Target, an immunity protein 63 domain-containing protein from Weeksellaceae: MNKVFFDYKLDLIEIKKENQLDFTELDIHKLKNMLNGRIYVFFEYDNPKKRNFMLLDTGIIDYLIQFNNVLTYIDKGNSETFTVSRDYYSNSLDYFYSKENDSLKISEVNSALYTIICNYKDFKKNYEKFRKKVLNELVVFYPQLKENNAFKEHFSNFL

Starting design, a 64-residue minibinder: SEEEARKARLSVIAEKLKPEHGWDEVNVHINNDGVAAVTIDKKDDDGEDVIEFMTFDEFLEKYR

Computed backbone of the complex, before any changes:
Amino acid sequence: MNKVFFDYKLDLIEIKKENQLDFTELDIHKLKNMLNGRIYVFFEYDNPKKRNFMLLDTGIIDYLIQFNNVLTYIDKGNSETFTVSRDYYSNSLDYFYSKENDSLKISEVNSALYTIICNYKDFKKNYEKFRKKVLNELVVFYPQLKENNAFKEHFSNFL
Amino acid sequence: SEEEARKARLSVIAEKLKPEHGWDEVNVHINNDGVAAVTIDKKDDDGEDVIEFMTFDEFLEKYR
């Protein structure tokens, strides 16, 4: 079954501009537009013939919320496609869970040429480890996030 | 942590190769099993953005 691994980086130029802002009072919309960078998701990295990856140029907080929404949608037993698309995402992606094989299909919207299939349990497990790591790192770099109500509402249970 | 220190050491090795090959960026990633991989941001012959992805061992074999 596919091994899934998450990593990220922050856009240092954007971060320098944001270091002058008080994060404490930002609403969720503003938080989603800050801390831009890239999320990497690697699939089958141990298998040269099957390895693949996707890159998400995004606000890091924004896509953590999107992944949380994908997981919640699937965990509630939904079997329809969940689409994450916004004007500022690098890729608009469809997430489709198949219960029969416990598989997650990820494909680009409007381009059926690119499709990734992985084990959902493995995807969720590795995302949850990544989410905890990222949130803890962000709080270290930006201690004001711990005082922000929107951040606490969305993420306090995952720290 | 030992994991962060290892990532930093491997990143130094990868960064030293970047100027020789004209890459835009190189990044090291270490999975939960301790396996290191590299992503390379570069331009193709037409100037379009391209990403390469390989294990760290493959990276050294190809570019060192």
């Amino acid at each position: 079954m596919n091994k899934v691994f998450f990593d990220y980086k922050l856009d240092l130029i954007e971060i320098k501009k944001e270091n002058q802002l008080d994060f404490t009072e930002l609403d969720i919309h503003k938080l989603k537009n800050m801390l831009n960078g890239r999320i990497y998701v690697f699939f089958e990295y141990d298998n040269p013939k099957k390895r693949n990856f996707m890159l998400l140029d995004t606000g890091i907080i924004d896509y953590l919320i999107q992944f949380n929404n994908v997981l919640t949608y699937i965990d509630k037993g939904n079997s329809e496609t969940f689409t994450v698309s916004r004007d500022y995402y690098s890729n608009s992606l469809d997430y489709f869970y198949s219960k029969e094989n416990d598989s997650l299909k990820i494909s680009e919207v409007n381009s059926a040429l690119y499709t990734i299939i992985c084990n959902y349990k493995d995807f969720k497990k590795n995302y949850e480890k990544f989410r905890k790591k990222v949130l803890n790192e962000l709080v270290v770099f930006y201690p004001q996030l711990k005082e922000n109500n929107a951040f606490k509402e969305h993420f306090s249970n995952f720290l | 942590s030992e994991e962060e220190a290892r990532k930093a050491r491997l990143s130094v090795i990868a960064e030293k190769l970047k100027p020789e090959h004209g890459w835009d960026e190189v990044n090291v990633h270490i999975n939960n099993d301790g396996v290191a991989a590299v992503t390379i941001d570069k331009k193709d012959d037409d100037g379009e953005d391209v990403i390469e992805f390989m294990t760290f061992d493959e990276f050294l074999e190809k570019y060192r």

The site is mainly a face of the target's β-sheet, where F5, Y40, F42, F53 and L55 offer aromatic and aliphatic surface, with Y45 nearby. Charged and polar target residues surround them, including K3, D7, K9, R38, E44, R51 and N126. All structures here, and every gain, loss or tie, are computational estimates rather than measurements.

The binder meets this face with its three strands. On strand 1, E25 pairs with target K9, N27 hydrogen-bonds to target Y40, H29 lies against the aromatics while bonding to target D7, and N31 bonds to target Y45. On strand 2, T39 rests on target Y40 and F42, and D41 pairs with target R38. Strand 3 adds nonpolar contact through I51 and F53. From the helices, K7 and E58 form salt bridges with target D7 and R51, respectively. Each mutant is compared with the parent, the best design so far, which is initially the starting design.

With E25D/N31R, the binder ends up with weaker predicted binding. The shorter D25 keeps the salt bridge to target K9. R31 gives up asparagine's hydrogen bond to target Y45 and pairs with target E44, but also brings a positive charge close to target K3. That repulsion may offset the new pair, though either substitution could be responsible.

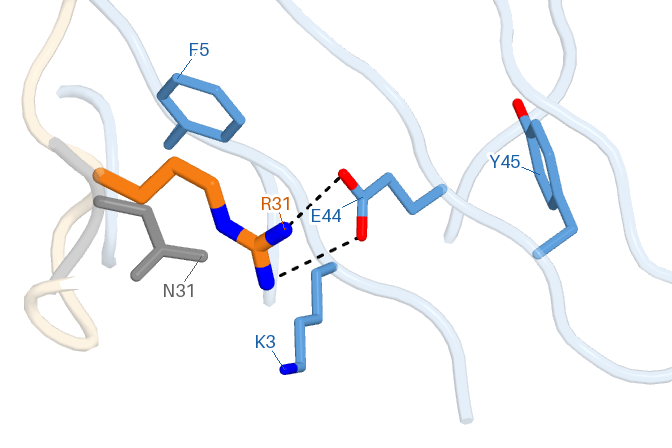
N31R near target K3, F5, E44 and Y45, with the old side chain in gray, the new one in orange and target residues in blue. Here and below, any dashes link polar atoms that lie close in one sampled model; the text goes by what most predictions agree on, which may be fewer bonds.

The N27D/N31V mutant is modelled as a weaker binder than the parent. D27 trades the hydrogen bond to target Y40 for a salt bridge with target K9, and binder E25 loses its own bridge to that lysine, so one partner simply replaces another. V31 cannot hydrogen-bond through its side chain, loses target F5 and Y45, and only grazes target F42.

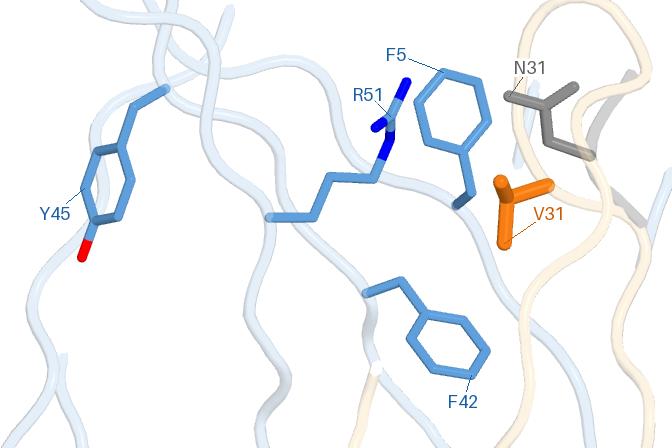
N31V with target F5, F42, Y45 and R51.

For T39V/E58K, the predicted call is much worse. No reliable pose emerges, so only the parent's contacts offer clues. Valine keeps threonine's shape over target Y40 and F42 but lacks its hydroxyl. Lysine at 58 puts a positive charge where glutamate paired with target R51, chemically the more obvious liability.

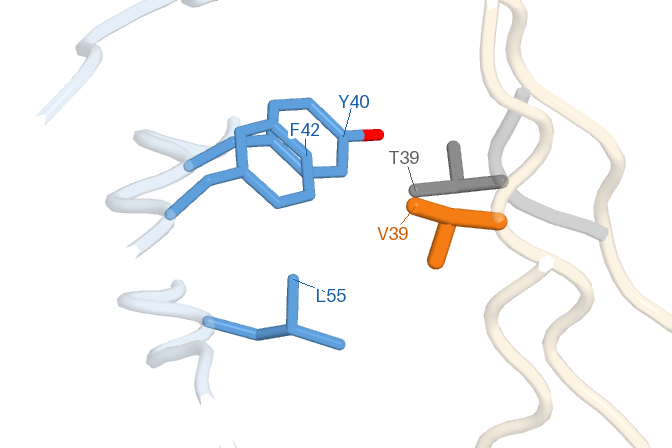
T39V with target Y40, F42 and L55.

Consider K7N/T39W, which sharply worsens predicted binding. N7 loses the salt bridge to target D7. W39 leaves target Y40 and lies against target F42 and R51, with the binder in a different pose. The indole may be too large for the space threonine occupies between the two sheets.

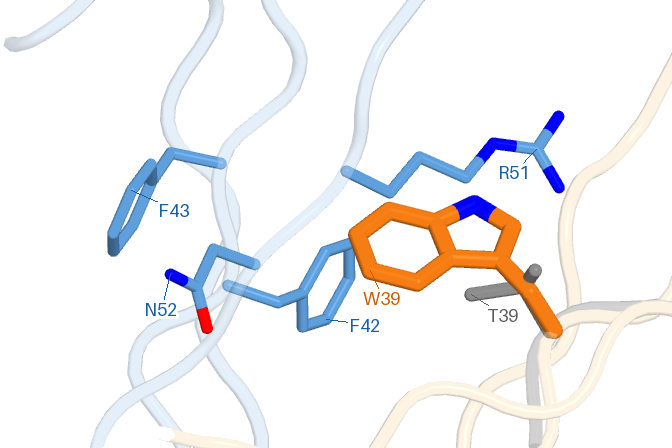
T39W with target F42, F43, R51 and N52, the old binder laid onto the new pose.

According to the prediction, N32F/M54S makes the binder worse at holding the target. In the loop after strand 1, F32 replaces a hydrogen bond to target N126 with packing against target N126 and K129. S54 loses methionine's light touch on target R51, and binder N31 and F53 give up their hydrogen bond and packing, respectively, with target Y45. The added ring apparently does not repay these losses.

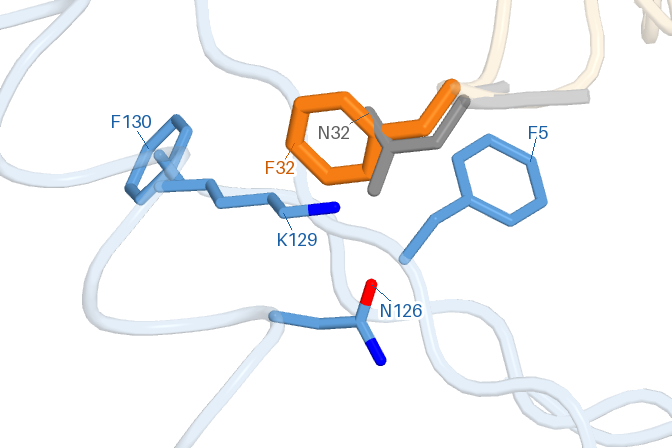
N32F with target F5, N126, K129 and F130.

As for N31L/T39H, predicted binding ends up far weaker, and the binder cannot be placed with confidence. Leucine removes the amide that bonded to target Y45, while histidine puts a bulkier ring over target Y40 and F42. Crowding at 39 is plausible, as with tryptophan, but it would not explain the valine mutant.

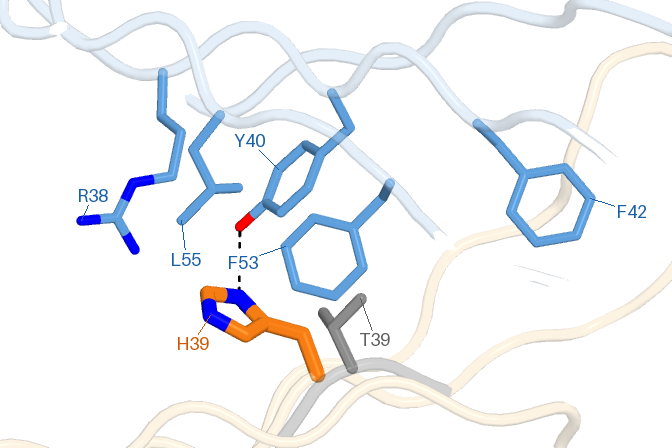
T39H with target R38, Y40, F42, F53 and L55.

The E4K/D41N mutant is predicted to be much the weaker binder and has no dependable pose. In helix 1, E4 sits near the like-charged target E137, so lysine looks helpful on paper. N41 keeps aspartate's size but removes the charge that paired with target R38. That loss is a reasonable suspect, although the effect of K4 is unknown.

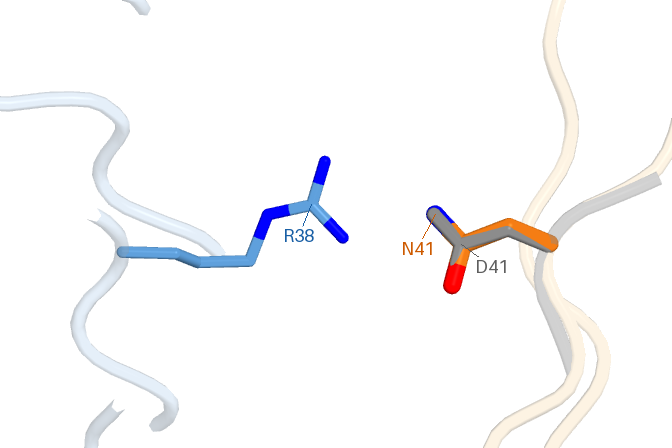
D41N with target R38, the mutant laid onto the parent's pose.

D41Y/E58Q is also called far worse by the prediction, with no settled binding mode. The substitutions neutralize the partners of target R38 and R51 together. Tyrosine adds bulk, and glutamine keeps glutamate's reach without its charge, so neither can restore a salt bridge.

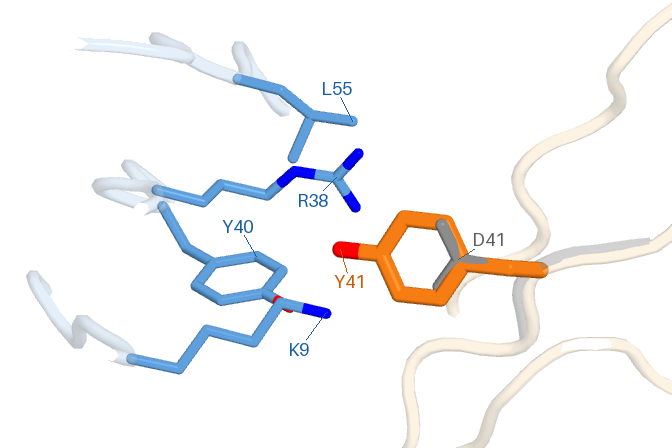
D41Y with target K9, R38, Y40 and L55, the mutant laid onto the parent's pose.

Take N27L/D41W, which greatly weakens computed binding. The model offers no trustworthy placement. Leucine cannot make the side-chain hydrogen bond to target Y40, and tryptophan cannot balance the charge of target R38. Extra hydrophobic surface seems a poor exchange for these polar contacts.

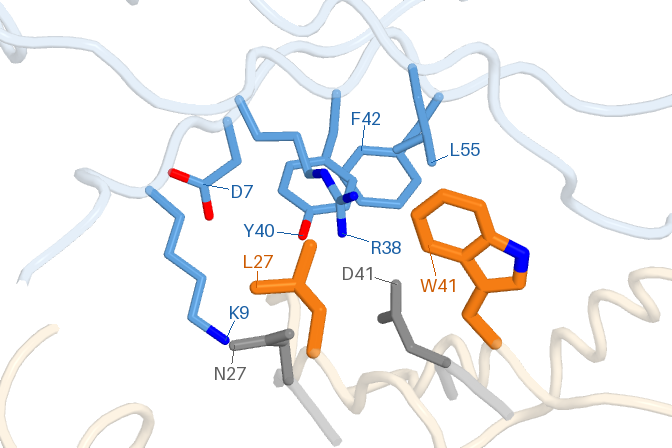
N27L and D41W with target D7, K9, R38, Y40, F42 and L55.

In the prediction, V28K/E58D leaves the binder far less able to hold the target, and its position is uncertain. V28 has only marginal contact with target D7. Since its strand neighbors 27 and 29 face the target, it probably points into the binder's core, where lysine would be disruptive. D58 keeps the negative charge but may be too short to reach target R51.

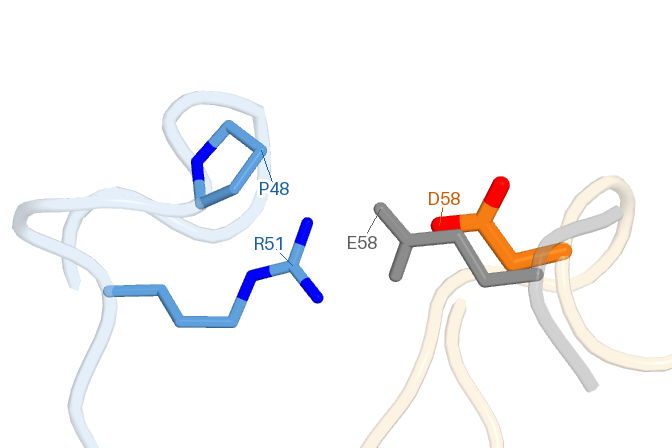
E58D with target P48 and R51, the mutant laid onto the parent's pose.

With E25R/E58I, the binder ends up far worse in predicted binding and lacks a credible pose. R25 brings a positive charge to the position facing target K9, and I58 offers target R51 no charge at all. Every mutant at 58 has fared very poorly, which suggests a need for glutamate, though each carries a second substitution.

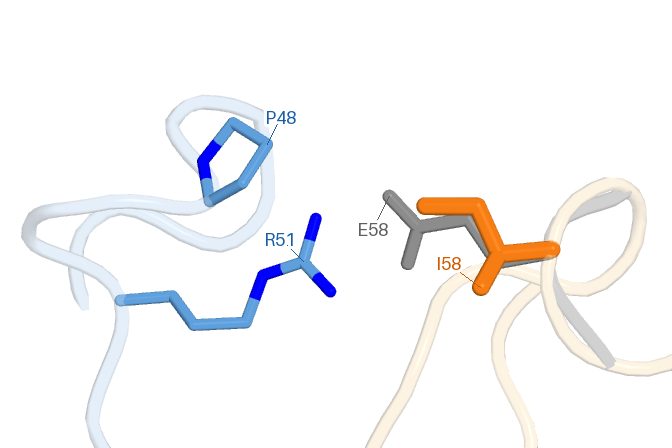
E58I with target P48 and R51.

The A5E/V35D mutant is computed to be about as strong as the parent, which stays in place. Position 5 has no persistent target contact with either side chain. On strand 2, V35 only brushes target Y45, whereas D35 packs against it and forms a hydrogen bond. The cost of stripping water from a carboxylate may cancel that gain.

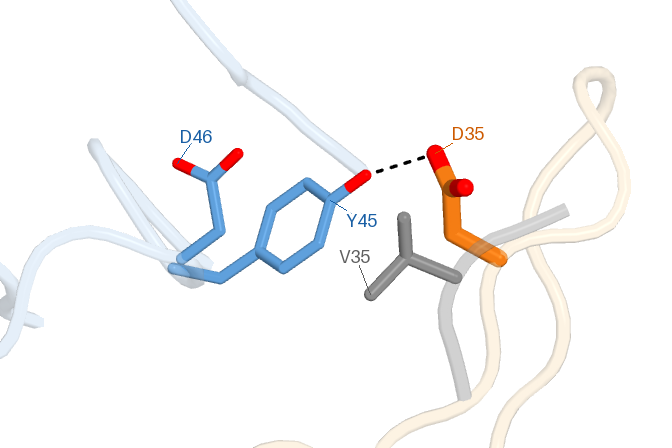
V35D with target Y45 and D46.

For A37H/T55M, the predicted call is better, and this mutant becomes the parent. On strand 2, A37 makes no lasting contact, while H37 reaches target F5 and hydrogen-bonds to target E44. Histidine suits such a spot, offering a flat ring to the phenylalanine and a donor to the carboxylate. Nearby, binder N31 moves its hydrogen bond from target Y45 to E44, and binder F53 moves from target Y45 to F5. M55 only skims target R51, so the contacts point to H37 as the likelier source of the gain.

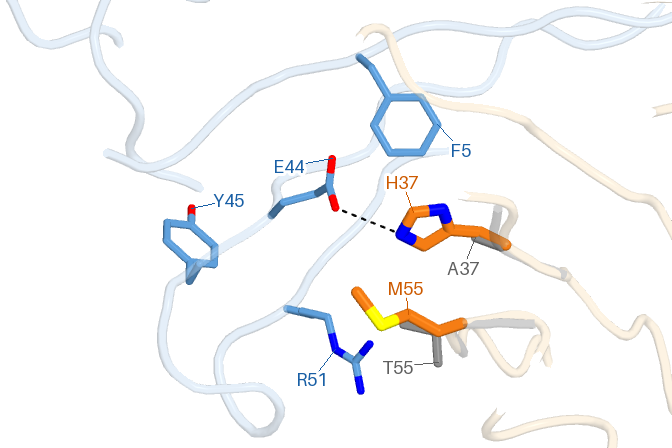
A37H and T55M with target F5, E44, Y45 and R51.

Consider E25I/N31E, which greatly lowers the new parent's predicted affinity. I25 still touches target K9 but cannot form the salt bridge. E31 stays on target F5 and makes a backbone hydrogen bond with target K129, but loses the bond to target E44, which a carboxylate would tend to repel. The pose shifts, and binder K7 loses its bridge to target D7.

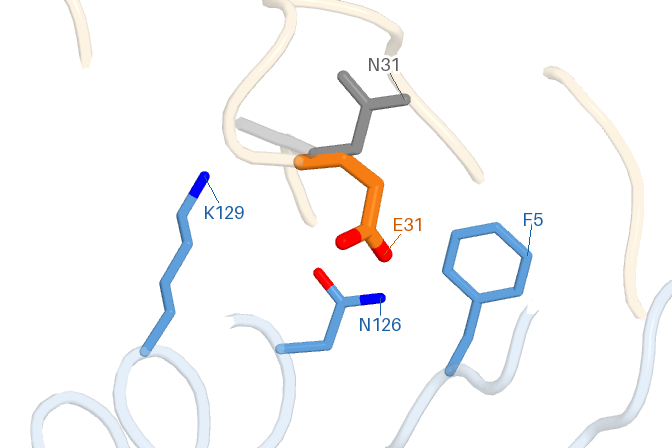
N31E with target F5, N126 and K129, the old binder laid onto the new pose.

According to the model, I30M/F53I loosens the binder's hold on the target. Position 30 barely meets target F5 either way. Binder F53 spans target F5, F42, R51 and F53, while isoleucine retains only target F42 and F53. The smaller, branched side chain probably cannot cover the surface that a flat ring does.

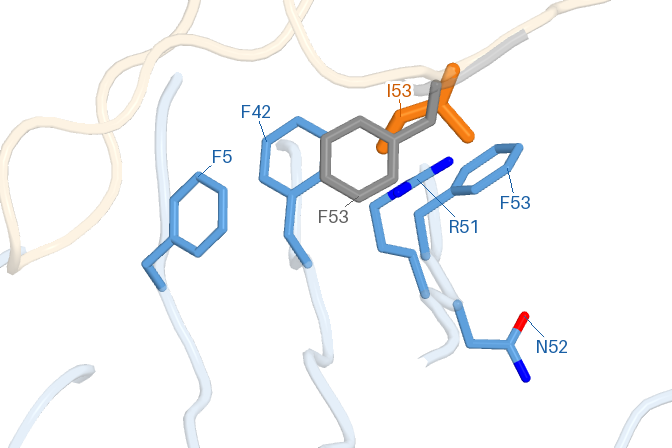
Binder F53I with target F5, F42, R51, N52 and F53.

As for N31D/D41M, the binder ends up with poorer computed binding. D31 keeps contact with target F5 but lacks the amide donor for target E44. M41 lies against target R38 without pairing with it, and binder E25 picks up a salt bridge to that arginine. This compensation may be why the drop is smaller than in earlier mutants at 41, though the parent and accompanying substitution also differ.

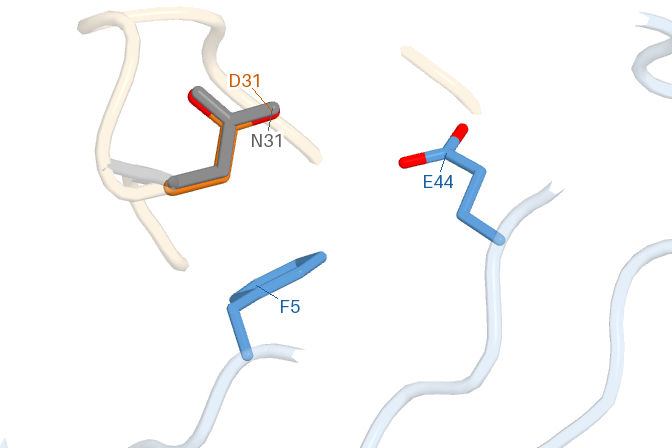
N31D with target F5 and E44.

The I51T/M55T mutant is predicted to be the stronger binder and replaces the parent. T51, β-branched like isoleucine but smaller and more polar, keeps the contacts with target F53 and L55. Position 55 returns to its original threonine and still only grazes target R51. These nearly unchanged contacts do not explain the gain, and neither substitution is tested alone.

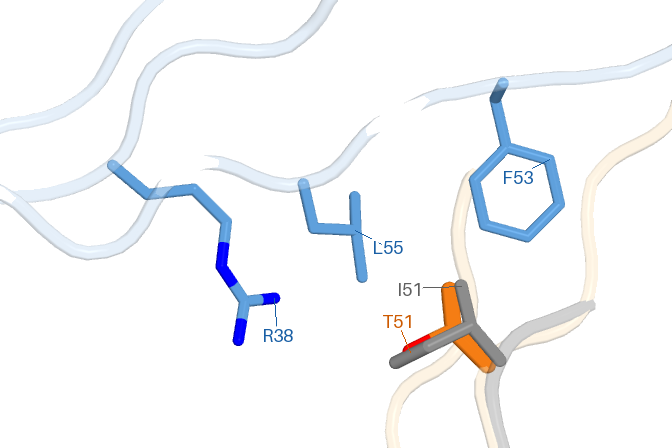
I51T with target R38, F53 and L55.

This mutant is the best overall. It differs from the start by A37H/I51T and is predicted to bind far better, with a confidently modelled interface. In that model, H37 rests on target F5 without the earlier hydrogen bond, N31 bonds to target E44, and binder D33 pairs with target K3.

Final design: SEEEARKARLSVIAEKLKPEHGWDEVNVHINNDGVAHVTIDKKDDDGEDVTEFMTFDEFLEKYR

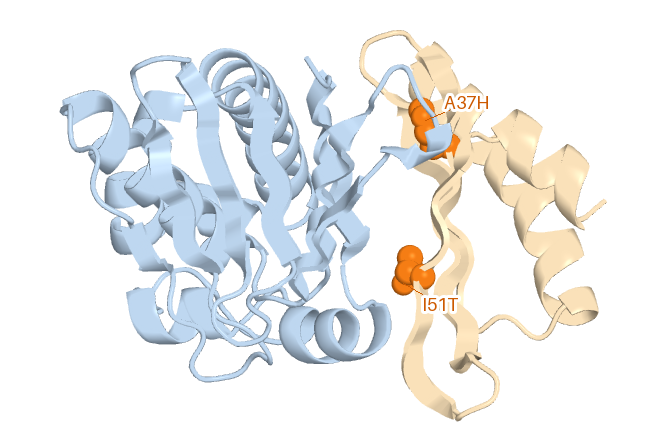
The final complex, with the target in pale blue, the binder in pale orange and the side chains that differ from the start as orange spheres.

For this target, the predictions favor a binder that covers the aromatic face closely and matches the charges around it. The center is carried by histidines at binder positions 29 and 37, a compact threonine at 39 and phenylalanine at 53, with threonine sufficient at 51. Around them, the favored pairings are binder K7 with target D7, E25 with target K9, D41 with target R38 and E58 with target R51. Asparagines at binder positions 27, 31 and 32 supply hydrogen bonds to target Y40, E44 and N126.

The predictions argue against bulky rings at 39, a smaller aliphatic residue at 53, charged or hydrophobic replacements at 31, and removing or shortening the acids that face the target's lysine and arginines. Because the substitutions come in pairs, these preferences are inferences, best supported at binder positions 31, 39, 41 and 58, where several different replacements all accompany weaker predicted binding.